# Side-chain replacements in an antibody Fv against an AbrB family regulator

Target, an Oscillospiraceae AbrB family transcriptional regulator (possibly one domain): MKHKIIDLTEPDNGCEGYQEGEEPTVTLTLDDGRRILVPDMTAYKMGWDTGAEISDEDIEKYTREA

Starting Fv: VH: QVQLVESGGGLVKPGGSLRLSCAASGFTLSNFLMTWIRQAPGQGLEWVSYIIAVDDETYYADSVKGRFTISRDNAKNSLFLQMNSLRVEDTAVYYCARNIRFYSPDVWGQGTTVTVSS VL: DIQMTQSPSSLSASVGDRVTITCRASQSVRRYLNWYQQKPGKAPKLLIYAAKKLQSGVPSRFSGSGSGTDFTLTISSLQPEDFATYYCQQSDYGSPWTFGQGTRLEIK

Predicted complex (target, then binder):
């Protein structure tokens, strides 16, 4: 099943940079109301941005803990 | 403190090779999209190559495809650009840069100069 | 490939002036548009990312606007340290990243 992405936002600390070893992430807001964290470079490569779709398989595979 | 330092530039004849290095400190290089950008004397900026952390996929400008290879060594926290079959038009300052926040180069090195001439 | 065209190629302005530089992409780059400042002998400095977002440590007199194909960098009140060359650059996935040709801003 696929969900539409209605927004993509950077995390709260995006302006201050990242700690050593920290993986860059973005927040996807889905059409079902969920807000999920995914790797920034995965979203870029997969085209996950406003108006695109993300599958349940990809959500399970790539979602990171907040 | 986040820093990038390029090295390996120099004078080389057309058809020769050089290997540029970019050492990272203050962050784990393999977590980021990394780029090489160059600037010929008196000219604008030209993107050369990038490497994506996911699956290490690489991309090149048409002007360097088949001649340049971007790579990284996670143990050394370093990015490399192997430049083969160099041409006079490859003469430039070469910068490495870390890309973050919507794929914007937020940290740049000081640059290393490559001069290709007879 | 996505061509980036900046306008103007150069301009002269006085301290205190409002300056506007435009950048046009040959196809949509969505929000993946960056602006840089470069002074002679130095690496470029990121000013604006994602078309509109101000990079940390950049003065608030700099702002970006636009989306898709038409983008603008504005300096609301020019300062002596703002005389430099400015570049736009698209970073959309799947094609070569490209820069505009640059806009040289000189003191009048």
């Amino acid at each position: 099943m696929k969900h539409k992405i209605i927004d993509l936002t950077e995390p709260d600390n995006g302006c201050e940079g990242y700690q050593e070893g920290e993986e860059p992430t973005v927040t996807l807001t889905l059409d079902d109301g969920r807000r999920i964290l995914v790797p920034d470079m995965t979203a870029y490569k997969m085209g996950w941005d406003t108006g695109a779709e993300i599958s349940d398989e990809d959500i399970e595979k790539y979602t990171r803990e907040a | 403190q986040v820093q990038l330092v390029e090295s390996g530039g120099g004078l080389v004849k057309p058809g020769g090779s050089l290997r540029l290095s970019c050492a990272a400190s203050g962050f784990t290089l393999s977590n980021f999209l990394m780029t090489w950008i160059r600037q010929a004397p008196g000219q604008g900026l030209e993107w050369v190559s990038y490497i994506i952390a996911v699956d290490d996929e690489t991309y090149y400008a048409d002007s360097v495809k088949g001649r340049f290879t971007i790579s990284r060594d996670n143990a050394k926290n370093s990015l490399f650009l192997q430049m083969n079959s160099l041409r006079v038009e490859d003469t430039a300052v070469y910068y490495c840069a870390r890309n973050i926040r919507f794929y914007s180069p937020d940290v740049w090195g000081q640059g290393t100069t490559v001069t290709v001439s007879s | 490939d996505i061509q980036m065209t900046q306008s103007p190629s150069s301009l002269s302005a006085s301290v205190g002036d409002r300056v506007t530089i435009t950048c046009r992409a040959s196809q949509s780059v969505r929000r993946y548009l960056n602006w840089y400042q470069q002074k002679p002998g130095k690496a470029p400095k990121l000013l604006i990312y994602a078309a509109k977002k101000l990079q940390s440590g950049v003065p608030s007199r700099f702002s970006g606007s636009g989306s898709g194909t038409d983008f603008t960098l504005t300096i609301s009140s020019l300062q002596p340290e703002d005389f430099a060359t400015y570049y736009c650059q698209q970073s959309d996935y799947g094609s070569p990243w490209t820069f505009g040709q640059g806009t040289r801003l000189e003191i009048k």

H: and L: mark the binder's heavy and light chains, and target residues have no prefix. Numbering is sequential along each chain, without an antibody numbering scheme.

The starting site included the target's helical residues D40, M41, Y44 and K45, strand residue L8, and loop residues E10, Y18 and D49. CDR-H3 reached from L8 to Y44, CDR-H2 met M41 and K45, and CDR-L1 paired arginines with D49.

All structures and effects here were computed, and none was confirmed by experiment. Each step was compared with the template, meaning the best design up to then.

## Step 1: H:Y103L, L:Y49E, L:Y93F

Relative to the template, this trio was predicted to bind worse. No reliable pose emerged. H:Y103 had hydrogen-bonded to D40 and packed against M41 and Y44, while L:Y93 had rested on Y44 and K45. Glutamate at framework position L:49 may have repelled E10, the tyrosine's former partner.

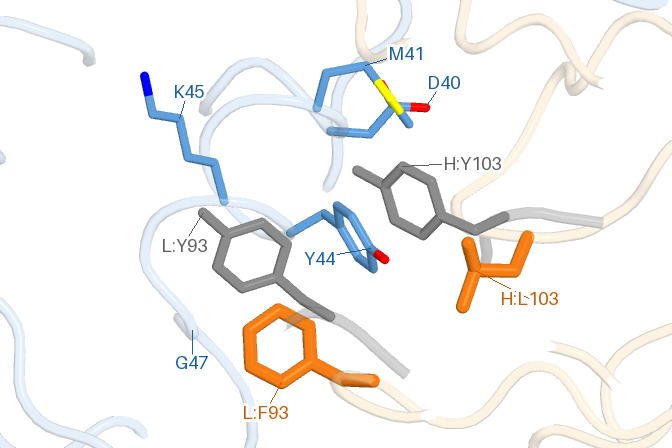
H:Y103L and L:Y93F near D40, M41, Y44 and K45, with old side chains gray, new ones orange and target residues blue. In every panel, a dashed line is a polar contact in that particular model; the text follows the consensus of the predictions, so the two can differ.

## Step 2: L:Y49L

The thing to know about L:Y49L is that it left predicted binding about level, so the template stayed. Leucine lost tyrosine's hydrogen bond and packing with E10. The pose shifted, loosening CDR-H1 but bringing L:R30 and L:Y32 onto Y44, which perhaps compensated.

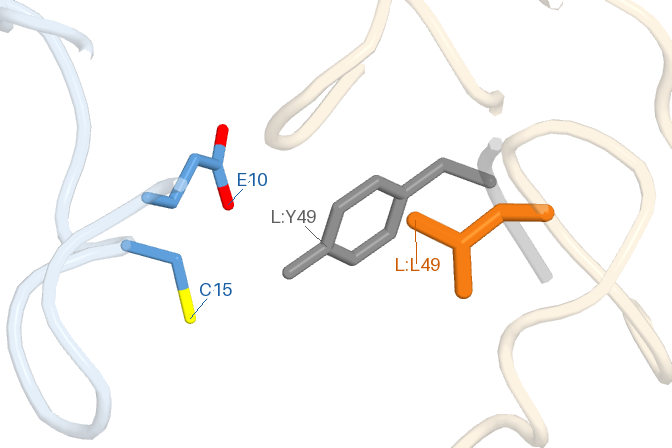
L:Y49L with E10 and C15.

## Step 3: H:I100G, L:Y93W

When these replacements were applied, predicted binding went up, and both entered the template. In CDR-L3, tryptophan kept the packing on Y44 and K45, plausibly covering them better with its larger ring. In CDR-H3, glycine gave up Y18, which H:N31 picked up as the pose shifted. L:R30 and L:Y32 also engaged Y44. Neither replacement was tested alone.

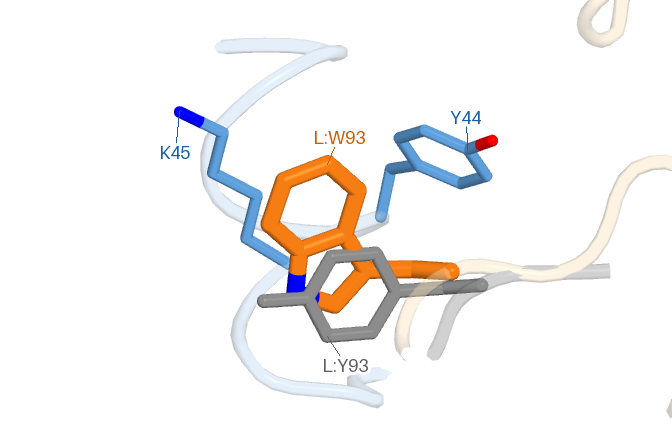
L:Y93W with Y44 and K45.

## Step 4: H:R101Y

There was reason to expect much weaker binding from H:R101Y, and it was dropped. This CDR-H3 arginine had formed a salt bridge with E10 and a hydrogen bond to the G14 backbone. Tyrosine packed on E10, P11, G14 and Y18, but in this loop setting that apparently did not repay the lost polar contacts.

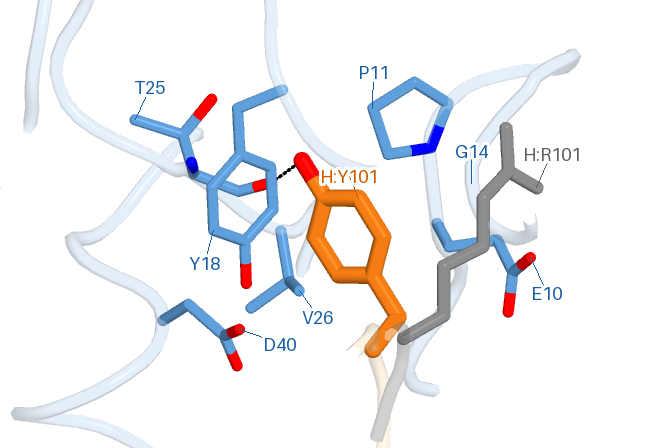
H:R101Y with E10, P11, G14 and Y18.

## Step 5: L:R31Q, L:D92N

Consider this pair, which worsened modelled binding and was not kept. L:R31 had packed on L8 and formed a salt bridge with D49, whereas the shorter, neutral glutamine only grazed them. L:R30 took over the salt bridge. Position L:92 hardly met Y44 either way, making the lost arginine the likelier cause.

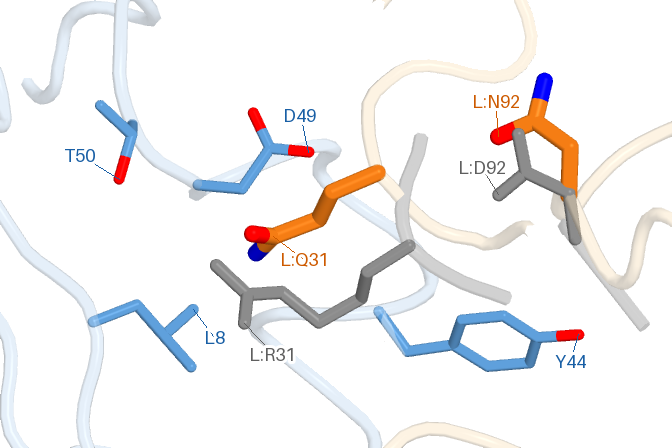
L:R31Q and L:D92N with L8, Y44 and D49.

## Step 6: H:T28V, H:Y50H, L:R30F

Against the template, this set was predicted to bind far worse. The complex could not be placed with confidence. H:T28 and H:Y50 had made little or no contact, while L:R30 had hydrogen-bonded to the Y44 backbone, which a phenylalanine side chain cannot do.

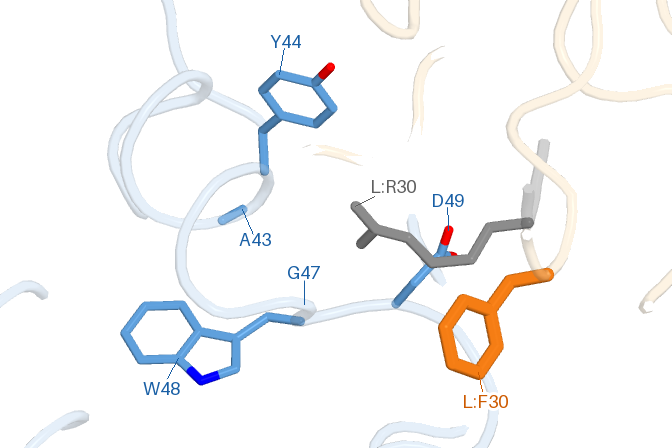
L:R30F near Y44, G47 and D49.

## Step 7: H:F32Y, H:E57L, L:R30N

These replacements greatly weakened the predicted interaction and left no trustworthy pose. H:F32 had only brushed Y18. Leucine could not sustain the H:E57 salt bridge with K45, and asparagine may have been too short for L:R30's bond to Y44.

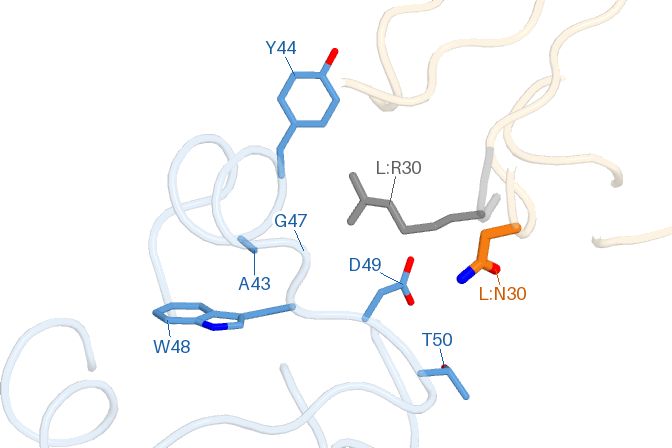
L:R30N near Y44 and D49, with the variant laid onto the earlier pose.

## Step 8: H:R101K, H:Y103R

With this pair applied, computed binding fell sharply. The binding geometry was unresolved. Both original residues had combined packing with polar bonds, H:R101 at E10 and G14, and H:Y103 at D40. Extra positive charge near these acids was evidently not enough.

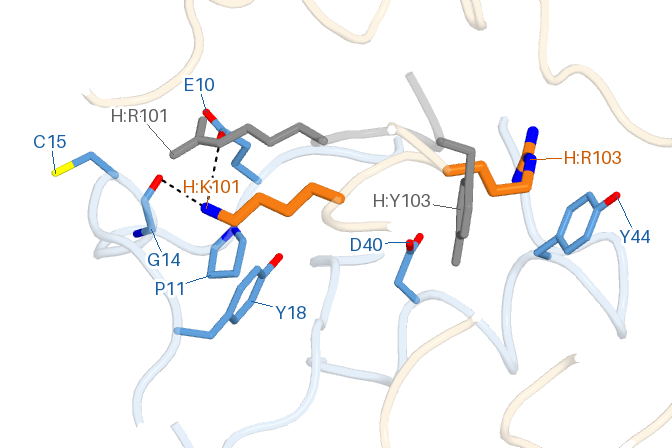
H:R101K and H:Y103R near E10, G14, D40 and Y44.

## Step 9: H:I52L, L:S91R

Much weaker binding was expected from this pair, and no dependable pose was found. H:I52 had packed on M41, and L:S91 had bonded to Y44 through its backbone. A bulky arginine may have crowded that close approach, although leucine's different branching could also have mattered.

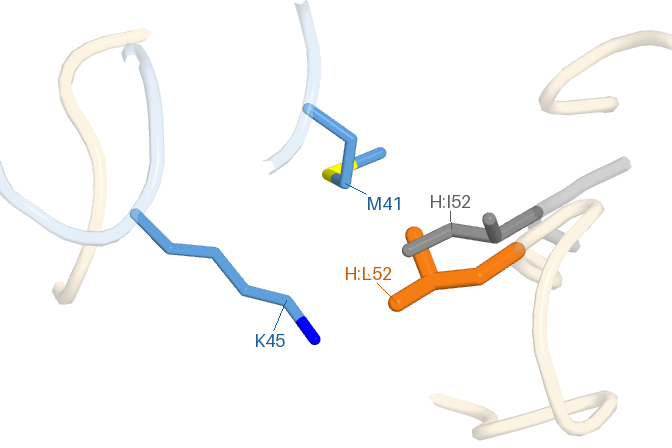
H:I52L with M41 and K45.

## Step 10: H:Y59G, L:R31K, L:W93E

Take these three, which heavily worsened predicted binding. Their placement was uncertain. H:Y59 had scarcely reached K45. Lysine kept L:R31's charge for D49 but lacked its flat guanidinium group, and glutamate removed the ring covering Y44 and K45.

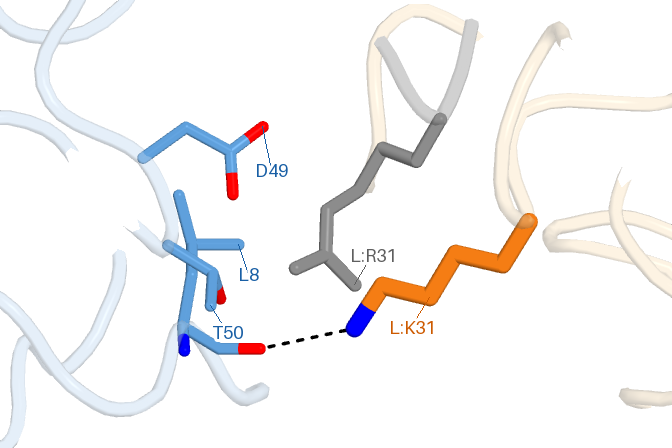
L:R31K with L8, D49 and T50.

## Step 11: H:T28N, H:Y59F, H:F102Y

Compared with the template, this variant was predicted to bind worse. H:Y102 kept phenylalanine's packing on L8 and E10 and added hydrogen bonds with E10, while the other positions had little contact to lose. The contacts did not explain the decline.

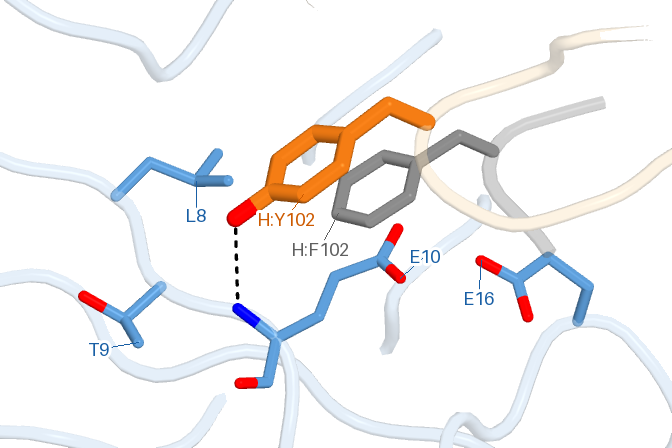
H:F102Y with L8 and E10.

## Step 12: H:N31R, H:R101K, L:R30K

The main point about this set is that it weakened the modelled interaction. H:R31 traded asparagine's contacts with Y18 and E20 for a bond to the G21 backbone. H:K101 lay against G17 and Y18 without the E10 salt bridge, and L:K30 lost the bond to Y44. Both lysines preserved charge but missed arginine's partners.

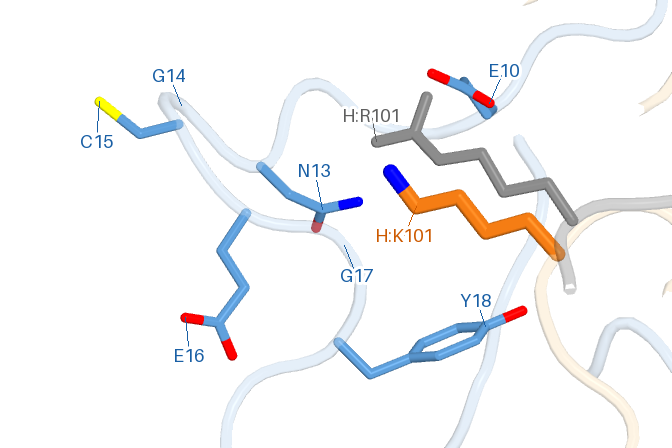
H:R101K with E10, G14, G17 and Y18.

## Step 13: H:N31Y, H:Y103W, L:R30A

Once these were introduced, predicted binding went down. The pose shifted, and H:Y31 lay along G21 to P24, away from Y18. H:W103 bonded to the D40 backbone and packed on A43 and Y44, but no longer on M41. L:A30 and L:Y32 both lost hold of Y44, which may have outweighed the new packing.

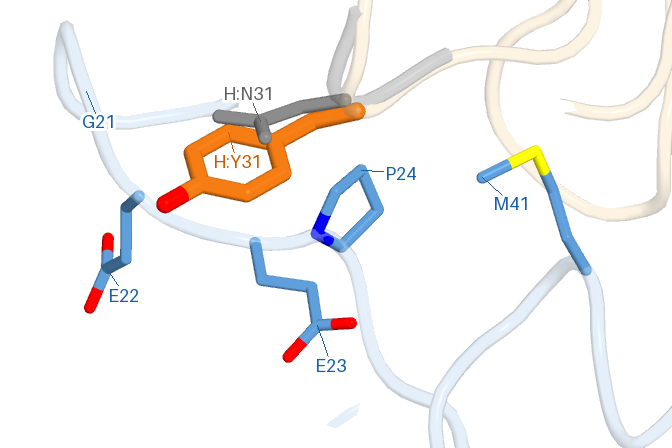
H:N31Y with G21 to P24, the old binder laid onto the new pose.

## Step 14: L:R31I, L:Y32E, L:W97Y

There were grounds to expect far weaker binding from this trio. No convincing complex was obtained. The original residues had held L8, D49 and Y44. Swapping a positive side chain for a hydrophobic one and adding a negative one probably suited the acidic D49 poorly, and L:W97's hydrogen bond to Y44 was also at risk.

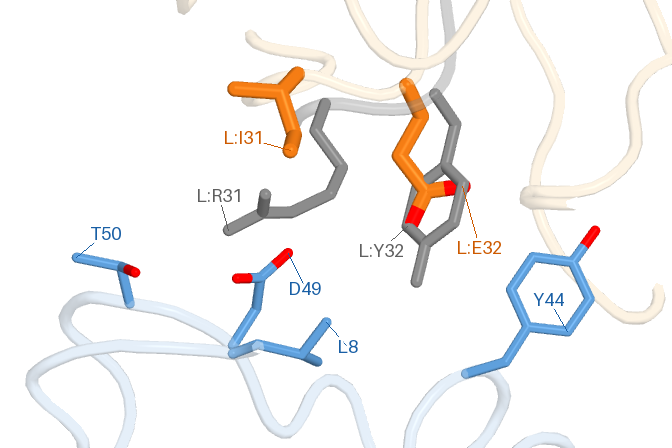
L:R31I and L:Y32E near L8, Y44 and D49, with the variant laid onto the earlier pose.

## Step 15: H:N99T, H:R101Y, H:Y103G

Consider this CDR-H3 set, which greatly improved predicted binding and became the template. The pose shifted, and H:Y101 packed on the residues it met in step 4 plus C15, P24, V26 and D40, while its backbone bonded to Y18. H:G103 gave up the D40 bond, and H:T99 just grazed M41.

H:R101Y alone had fared badly on the same template, so one or both companions mattered. Removing the ring at H:103 plausibly let H:Y101 settle in toward D40.

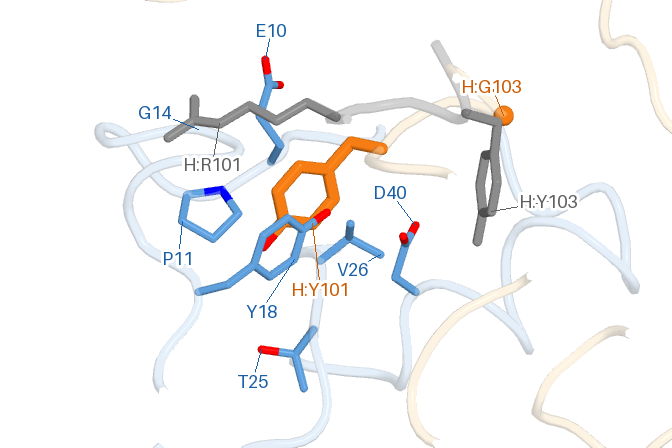
H:R101Y and H:Y103G with E10, P11, Y18, V26 and D40.

## Step 16: H:F32V

Relative to the new template, H:F32V was predicted to bind better and was kept. The smaller CDR-H1 side chain retained Y18 but released P24, and neighbouring bonds to G21 and E22 disappeared. Meanwhile L:Y49 and L:Q55 gained hydrogen bonds to the C15 backbone, suggesting that less bulk let the light chain close in.

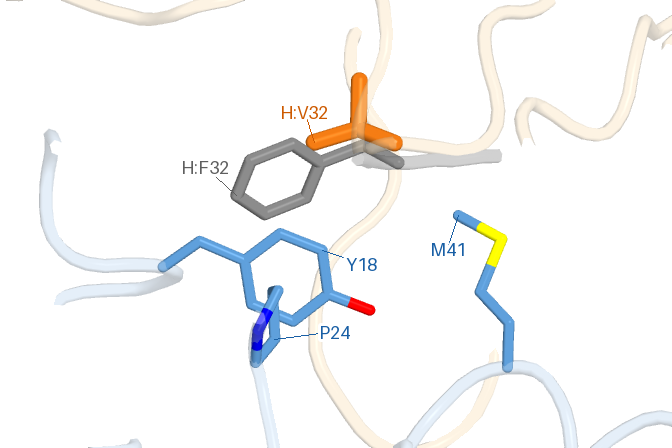
H:F32V with Y18, P24 and M41.

## What the predictions favor

The best design came from step 16 and carried H:F32V, H:N99T, H:I100G, H:R101Y, H:Y103G and L:Y93W. It had a confidently modelled interface and was predicted to bind far better than the start.

Final Fv: VH: QVQLVESGGGLVKPGGSLRLSCAASGFTLSNVLMTWIRQAPGQGLEWVSYIIAVDDETYYADSVKGRFTISRDNAKNSLFLQMNSLRVEDTAVYYCARTGYFGSPDVWGQGTTVTVSS VL: DIQMTQSPSSLSASVGDRVTITCRASQSVRRYLNWYQQKPGKAPKLLIYAAKKLQSGVPSRFSGSGSGTDFTLTISSLQPEDFATYYCQQSDWGSPWTFGQGTRLEIK

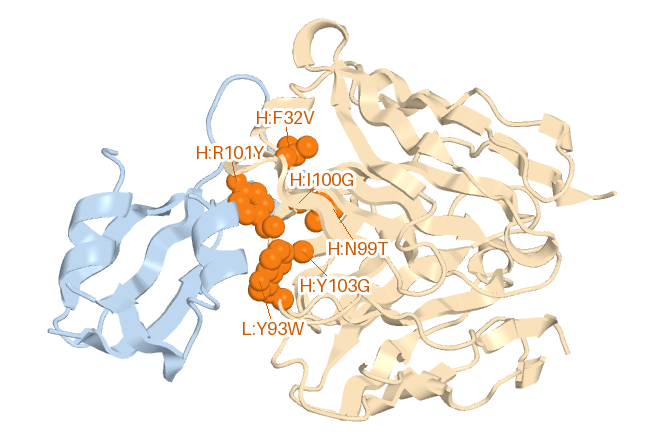
The final complex, with the target pale blue, the binder pale orange and changed side chains as orange spheres.

The predictions favored tyrosine at H:101, packed among E10, Y18, P24, V26 and D40, but only when H:T99 and H:G103 accompanied it. They also favored small residues nearby, glycine at H:100 and valine at H:32, with H:F102 covering L8 and E10.

On the helix, the best model used aromatics at L:32, L:93 and L:97 around Y44, aliphatic H:L33 and H:I52 on M41, and acidic H:E57 against K45. L:R31 supplied a long, positive partner for D49, and L:Y49 bonded to E10 and C15.

The predictions argued against tyrosine at H:101 on its own and against lysine standing in for interface arginines. Replacing L:R30 or L:R31, adding bulk at L:91, and placing acids at L:32, L:49 or L:93 also looked unfavorable, though each was tested only alongside other replacements.